User: The target is Protein yippee-like from Ecytonucleospora hepatopenaei: MDSFVIQCNSCNNIVGDSNALVNEFEDFFILKTINDTIKIKIDKDNIKTKKAIEIDDAVTNNLSCECLLNVGVYLKTAPSELNGCSGCFIIIKKFTHTYSLNKMHENKKIKTISDLQKDVENIKNVLSKIL

The starting antibody Fv, numbered sequentially along each chain, is: VH: DVQLQESGPSLVKPSQTLSLTCSVTGDSISNGLGSWIRKFPGNRLEYMGYVLKDGITDYNPSLKSRISITRDTSKNQYYLDLNSVTTEDTATYYCANVLGIYWGQGTLVTVSA VL: DIVLTQSPATLSVTPGNSVSLSCRASQSVGEYLHWYQQKSHESPRLLIKFASESLSGIPSRFSGSGSGTDFTLSINSVETEDFGMYFCQQNIGNLPTFGGGTKLEIK

The two are predicted to dock like this:
Amino acid sequence: MDSFVIQCNSCNNIVGDSNALVNEFEDFFILKTINDTIKIKIDKDNIKTKKAIEIDDAVTNNLSCECLLNVGVYLKTAPSELNGCSGCFIIIKKFTHTYSLNKMHENKKIKTISDLQKDVENIKNVLSKIL
Amino acid sequence: DVQLQESGPSLVKPSQTLSLTCSVTGDSISNGLGSWIRKFPGNRLEYMGYVLKDGITDYNPSLKSRISITRDTSKNQYYLDLNSVTTEDTATYYCANVLGIYWGQGTLVTVSA
Amino acid sequence: DIVLTQSPATLSVTPGNSVSLSCRASQSVGEYLHWYQQKSHESPRLLIKFASESLSGIPSRFSGSGSGTDFTLSINSVETEDFGMYFCQQNIGNLPTFGGGTKLEIK
Repeated sequence: MDSFVIQCNSCNNIVGDSNALVNEFEDFFILKTINDTIKIKIDKDNIKTKKAIEIDDAVTNNLSCECLLNVGVYLKTAPSELNGCSGCFIIIKKFTHTYSLNKMHENKKIKTISDLQKDVENIKNVLSKIL
Repeated sequence: DVQLQESGPSLVKPSQTLSLTCSVTGDSISNGLGSWIRKFPGNRLEYMGYVLKDGITDYNPSLKSRISITRDTSKNQYYLDLNSVTTEDTATYYCANVLGIYWGQGTLVTVSA
Repeated sequence: DIVLTQSPATLSVTPGNSVSLSCRASQSVGEYLHWYQQKSHESPRLLIKFASESLSGIPSRFSGSGSGTDFTLSINSVETEDFGMYFCQQNIGNLPTFGGGTKLEIK
């Protein structure tokens, strides 16, 4: 399986990774765990509050990156369509992006210096947020 | 540190397109969300919209028909195009990063015949 | 759209006194309410995020409270450097809106 990190599409803070992946849909991931440091938080007020994604017959709490972006919801009570996913996290693909940790041998394309600088900067950013 | 700087014309005629550039510098990843906010005379702030790292945009509905926000990651720049301006578009325009945590200095644009 | 109503529009205060600025949302924004300060000739600065979380480097005299629809920014013992505009912002749907602002001025 491919290994990847899921990052906030606004500030690149790590939301979670592929090791926690329960399922993947067109518009979102379902993760069993997230990077729940001080950088990603679960909003406490879930009554009458608009949600980042509306899921019928579910009780959810919004997930916020420290950069203010709402990246998904915590599924407090999952609907029957997502049976077994209570306590999981829905991560919205629109507001996140993935960074692959796989080897690059299958994608062996000659990289420009600019491409390599971008790769190095993203790796630095990922490492600074893990450590 | 991340630094943002707006550039573009200070005077634009009605019915023309207002075009601004935001140049971003810093050691951190600066190709995240880029946004434009404006402050009208009288101190009212309006969030205009943003472009995400992958090019997806969201715009203030009141501007949706005439706004475009784009980016050029190779130049580390964001752009604002606002079409068909009127005197009501006179404002100080700010670019911002990370939904408004880091702001540029702002540039006053006057729309006048 | 979620409308944020700030009151009062202008607040005159003698340095050393404490003040509270109000922001009311037209519908619940949970904790997704943030406070900015804009001094004359400066860009806005984020003071408080998520209703009550102070950013690093913000003086402790600034504090935020509230959730849902009613929010307050408190400034304990106002200093002369504090005058300027204060704005609330919500971003529950990731397209923010701002309140109309409160001008804090020295009496």

Model: All structures and outcomes here are computed predictions, not measurements.

User: What happens with heavy Asn97→His and Val98→Ile, plus light Asn91→Arg and Asn94→Arg?

Model: The trial is predicted to be strongly deleterious. In CDR-L3, the asparagines hydrogen-bond to the target backbone at Leu68 and Asn70, and neither arginine does, perhaps being too long. Light Arg94 has no steady contact at all. Heavy Ile98 adds target Ser10 to valine's contacts, while position 97 stays uninvolved.

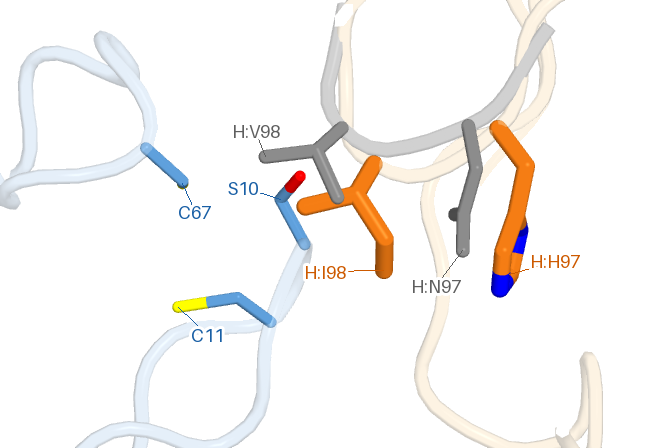
Heavy Val98→Ile and Asn97→His near target Ser10, Cys11 and Cys67, with old side chains gray, new ones orange and target residues blue. The close-ups each come from a single predicted structure, whose polar contacts are dashed; some don't hold up in repeat predictions, and the text doesn't count them.

User: What about light Glu31→Ser, Phe50→Asp, Asn91→Ile and Asn94→Leu?

Model: The predicted effect is strongly negative, with no reliable placement on the target. The parent's light Phe50, in CDR-L2, rests against target Lys41, Ser64 and Leu68. Aspartate lacks that broad nonpolar face, and the new CDR-L3 side chains cannot hydrogen-bond. Either loss could matter.

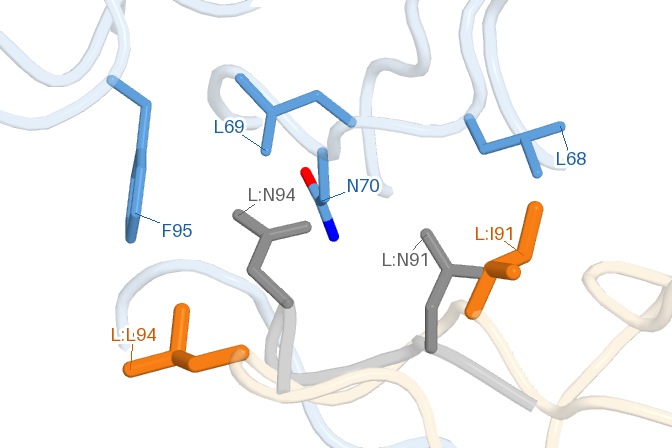
Light Asn94→Leu and Asn91→Ile, laid onto the parent's pose, near target Leu68, Leu69, Asn70 and Phe95.

User: And heavy Ser28→Asp with light Glu31→Lys?

Model: This pair is predicted to be deleterious. Both original residues only graze the target. Heavy Asp28 gains a salt bridge with target Lys118, but light Lys31 finds no steady partner, and heavy Asp58 loses its bridge to target Lys94. A new ion pair may not offset disturbance elsewhere.

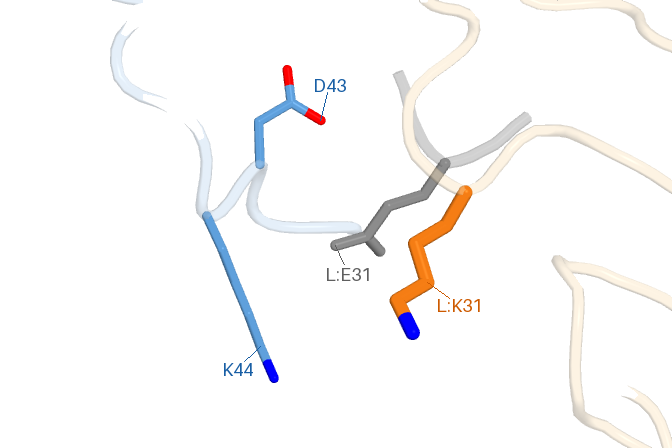
Light Glu31→Lys near target Asp43 and Lys44.

User: How do light Phe50→Val and Ile92→Arg fare?

Model: They are predicted to be strongly deleterious, and the docking becomes uncertain. Valine offers less surface than the ring it replaces. Light Ile92 lies against target Lys50, so arginine there might bring like charges together.

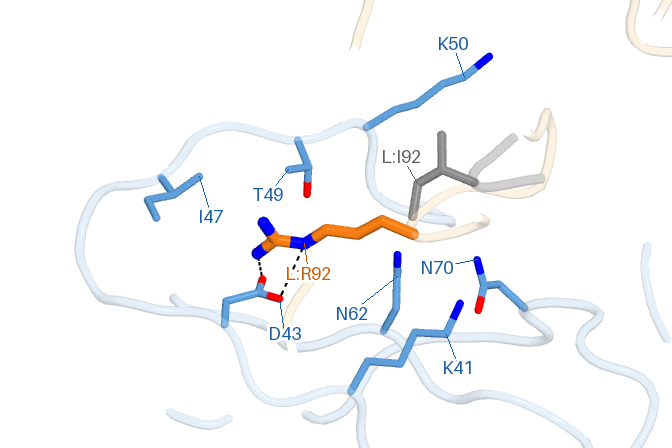
Light Ile92→Arg near target Thr49, Lys50 and Asn62.

User: Take heavy Ile56→Ser with light Gly30→Asp, Ile92→Thr and Asn94→Ser.

Model: The predicted effect is strongly negative, again without a trustworthy pose. The parent's isoleucines lean on target Lys94 and Lys50, and smaller polar residues may cover those long side chains poorly. Light Asp30 would put an acid near target Asp43, and light Asn94 is gone too, so no swap can be singled out.

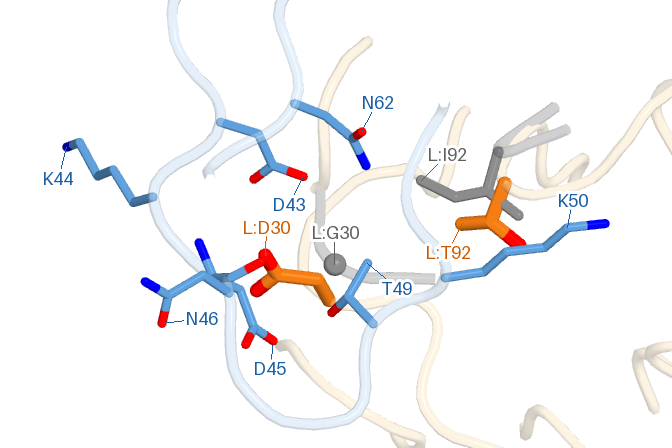
Light Gly30→Asp and Ile92→Thr, laid onto the parent's pose, near target Asp43, Thr49 and Lys50.

User: What do light Gly30→Leu and Phe50→Leu do?

Model: Together they are predicted to be strongly deleterious. Light Leu30 settles against target Thr49, which glycine only brushes. Light Leu50 keeps target Leu68 but loses Lys41 and Ser64, suggesting that hydrophobicity alone cannot replace the ring's reach.

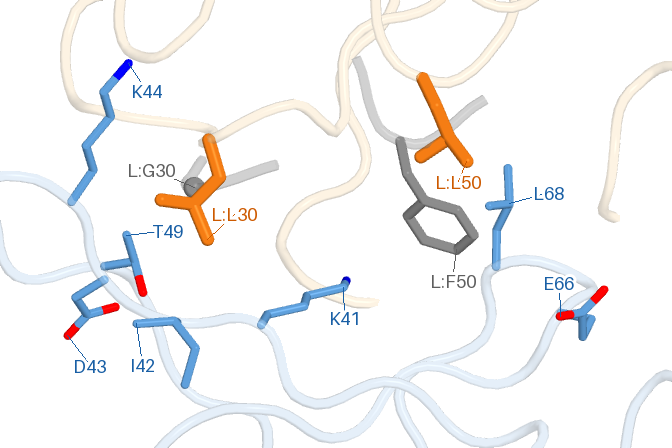
Light Phe50→Leu and Gly30→Leu near target Lys41, Thr49 and Leu68.

User: Consider light Tyr32→Asn, Phe50→Lys, Gln89→Ser and Asn94→Thr.

Model: The predicted effect is strongly negative, and no dependable complex emerges. The parent's light Tyr32, in CDR-L1, covers target Asn62 and Ser64 and hydrogen-bonds to Asn70. Removing both aromatic rings probably strips away much packing, while light Lys50 would face target Lys41. Light Gln89 has no steady contact to lose.

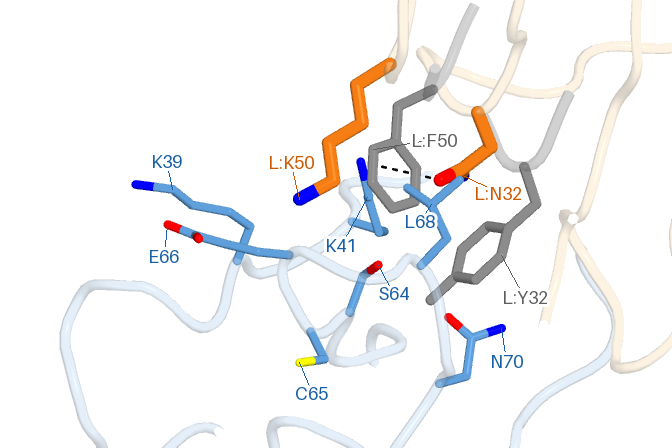
Light Phe50→Lys and Tyr32→Asn near target Lys41, Ser64, Leu68 and Asn70.

User: What about heavy Val98→Tyr with light Gly93→Asp?

Model: This trial is predicted to be beneficial, and it becomes the parent. In CDR-H3, heavy Tyr98 trades valine's contacts with target Cys11 and Cys67 for Leu69. Light Asp93 forms a salt bridge with target Lys50 where glycine has no steady contact, and light Glu31 pairs with target Lys44. Acids plausibly suit this lysine-rich loop, though the swaps are not separated.

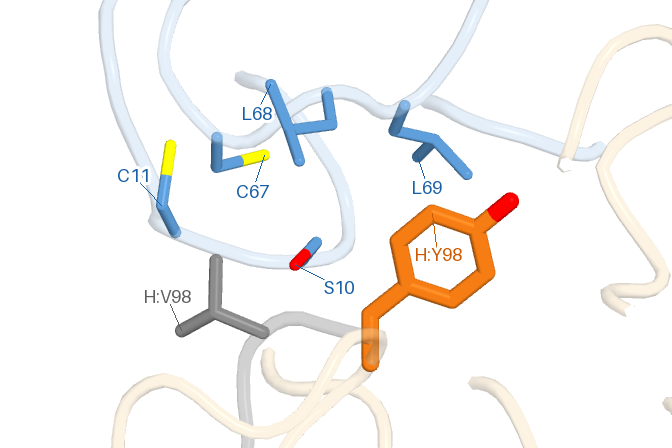
Heavy Val98→Tyr near target Cys11, Cys67 and Leu69.

User: And heavy Tyr98→His with Leu99→Met?

Model: The change is predicted to be neutral, so the parent stays. Heavy His98 leaves target Leu69 to hydrogen-bond with Ser10 and touch Cys11, while heavy Met99 keeps target Leu68 and picks up Leu69. The loop seems to redistribute its contacts without net gain.

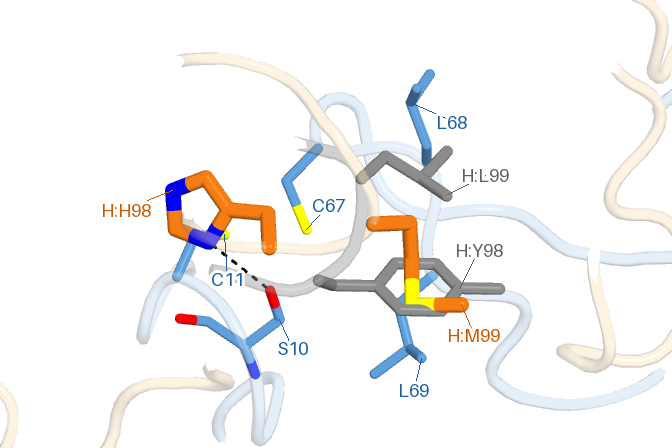
Heavy Tyr98→His and Leu99→Met near target Ser10, Cys11, Leu68 and Leu69.

User: How about heavy Leu52→Phe and Tyr98→Arg, with light Ile92→Thr and Asp93→Phe?

Model: The predicted effect is negative, and the pose moves. Light Phe93 touches target Lys50 but cannot pair with its charge, light Thr92 loses isoleucine's packing there, and the bridge to target Lys44 disappears. Those losses may outweigh heavy Phe52 reaching target Asn9 and Leu69. Heavy Arg98 shifts from target Leu69 to Cys11.

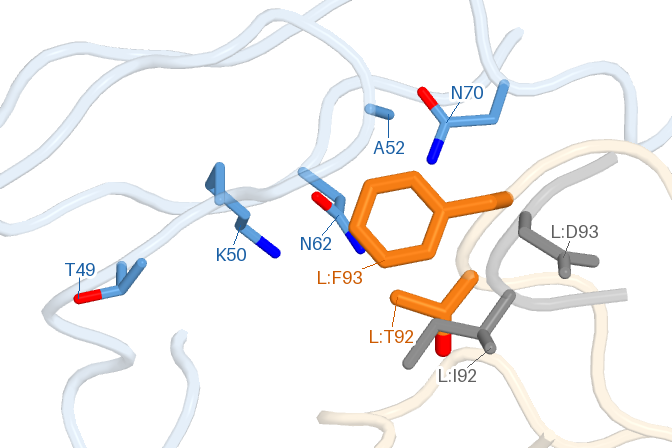
Light Ile92→Thr and Asp93→Phe near target Thr49, Lys50 and Asn70.

User: What does heavy Asp58→Phe do?

Model: It is predicted to be beneficial and is carried forward. This CDR-H2 position gives up its salt bridge with target Lys94 and instead packs against Lys94 and Phe95. A ring can lie along a lysine's hydrocarbon stem, which may explain the gain, along with a new hydrogen bond from heavy Asp54 to target Asn9.

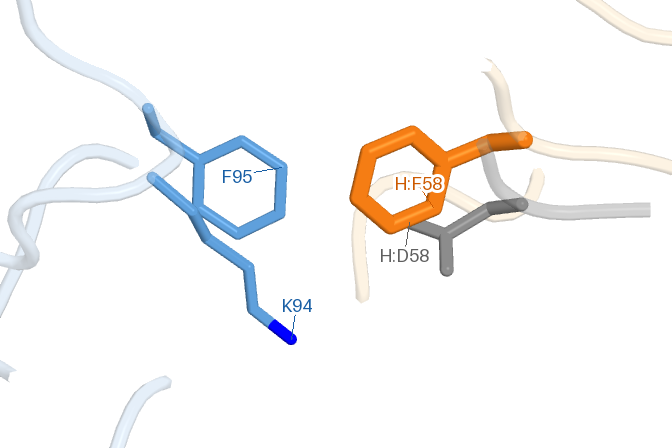
Heavy Asp58→Phe near target Lys94 and Phe95.

User: And heavy Asp54→Thr with light Ile92→Trp?

Model: These swaps are predicted to be deleterious. Heavy Thr54 still hydrogen-bonds to target Asn9 and adds His97. Light Trp92 moves from target Lys50 to Lys51 and Asn62, while light Ser28 loses target Thr49. The bulky ring may displace that edge of the interface despite the added contacts.

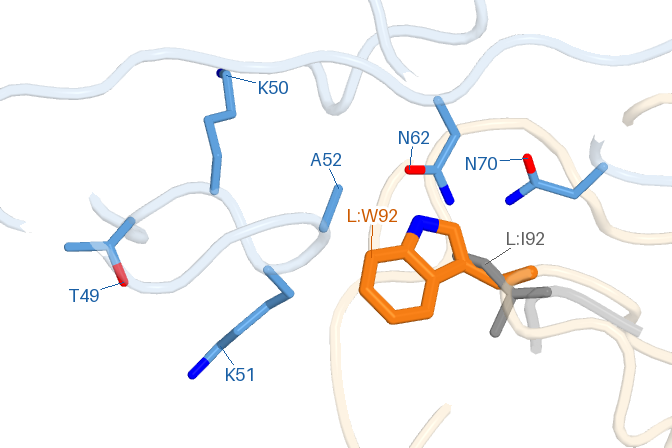
Light Ile92→Trp near target Thr49, Lys50, Lys51 and Asn62.

User: What about light Asn91→Ser?

Model: The predicted effect is neutral, and the parent is unchanged. Serine loses asparagine's packing on target Leu68 but keeps the hydrogen bond to its backbone, so a small donor appears sufficient.

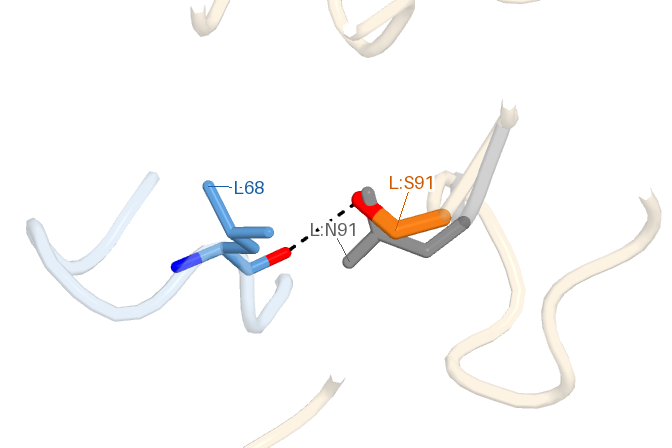
Light Asn91→Ser beside target Leu68, with the parent laid onto the new pose.

User: And light Ser28→Asn?

Model: That swap is predicted to be deleterious. Asparagine still touches target Thr49, adds Ile47 and makes a backbone hydrogen bond with Lys50, but it loses serine's hydrogen bond to Thr49. The short hydroxyl probably fits this loop better.

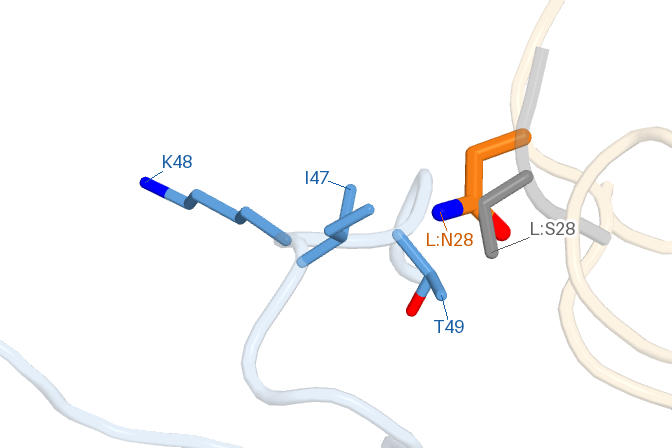
Light Ser28→Asn near target Ile47, Lys48 and Thr49.

User: What comes of heavy Gly34→Trp, Leu52→Met, Phe58→Asp and Leu99→Ser?

Model: The predicted effect is positive, making this the parent. Heavy Met52 moves from target Asn9 onto Lys94 and Phe95, while Asp58 restores the salt bridge. Methionine may thus take over the ring's packing, letting the patch have both kinds of contact. Heavy Ser99 exchanges target Leu68 and Leu69 for Cys67, and heavy Tyr98 now covers those leucines. Heavy Trp34 has no steady target contact, so any contribution is unexplained.

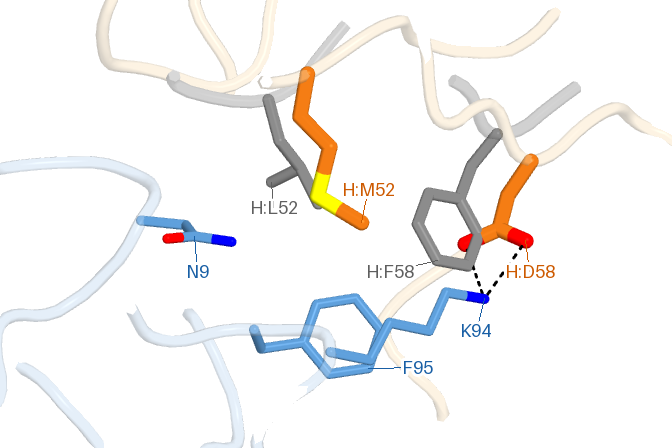
Heavy Leu52→Met and Phe58→Asp near target Asn9, Lys94 and Phe95.

User: Which design is best overall, and what does this target want?

Model: The best is that latest parent, predicted to be far better than the start, with a confidently modelled interface. It carries heavy Gly34→Trp, Leu52→Met, Val98→Tyr and Leu99→Ser, plus light Gly93→Asp: VH: DVQLQESGPSLVKPSQTLSLTCSVTGDSISNGLWSWIRKFPGNRLEYMGYVMKDGITDYNPSLKSRISITRDTSKNQYYLDLNSVTTEDTATYYCANYSGIYWGQGTLVTVSA VL: DIVLTQSPATLSVTPGNSVSLSCRASQSVGEYLHWYQQKSHESPRLLIKFASESLSGIPSRFSGSGSGTDFTLSINSVETEDFGMYFCQQNIDNLPTFGGGTKLEIK

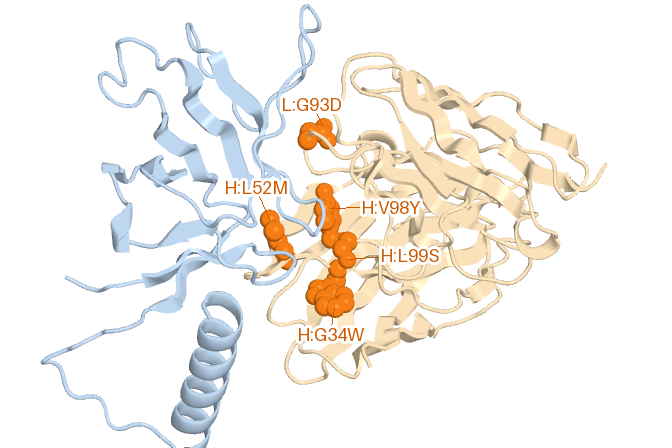
The final complex, with the target pale blue, the binder pale orange and side chains that differ from the start as orange spheres.

The predictions favor aromatic cover over the target's Asn62 to Asn70 stretch, from light Tyr32, light Phe50 and heavy Tyr98, though histidine at heavy 98 is tolerated alongside Met99. They also favor compact hydrogen-bonding side chains: asparagine or serine at light 91 for the target's Leu68 backbone, asparagine at light 94 for its Asn70 backbone, and serine at light 28 for its Thr49.

The target's lysines appear to suit acids paired with nonpolar packing. Light Glu31, Glu53 and Phe50 meet Lys41, light Asp93 and Ile92 meet Lys50, and heavy Asp58 and Met52 meet Lys94, where phenylalanine at heavy 58 also does well with Leu52.

The predictions argue against positive charge near those lysines and against replacing light Phe50, Ile92 or Asn94. Every trial changing one of those positions fares worse, although always in company with other swaps.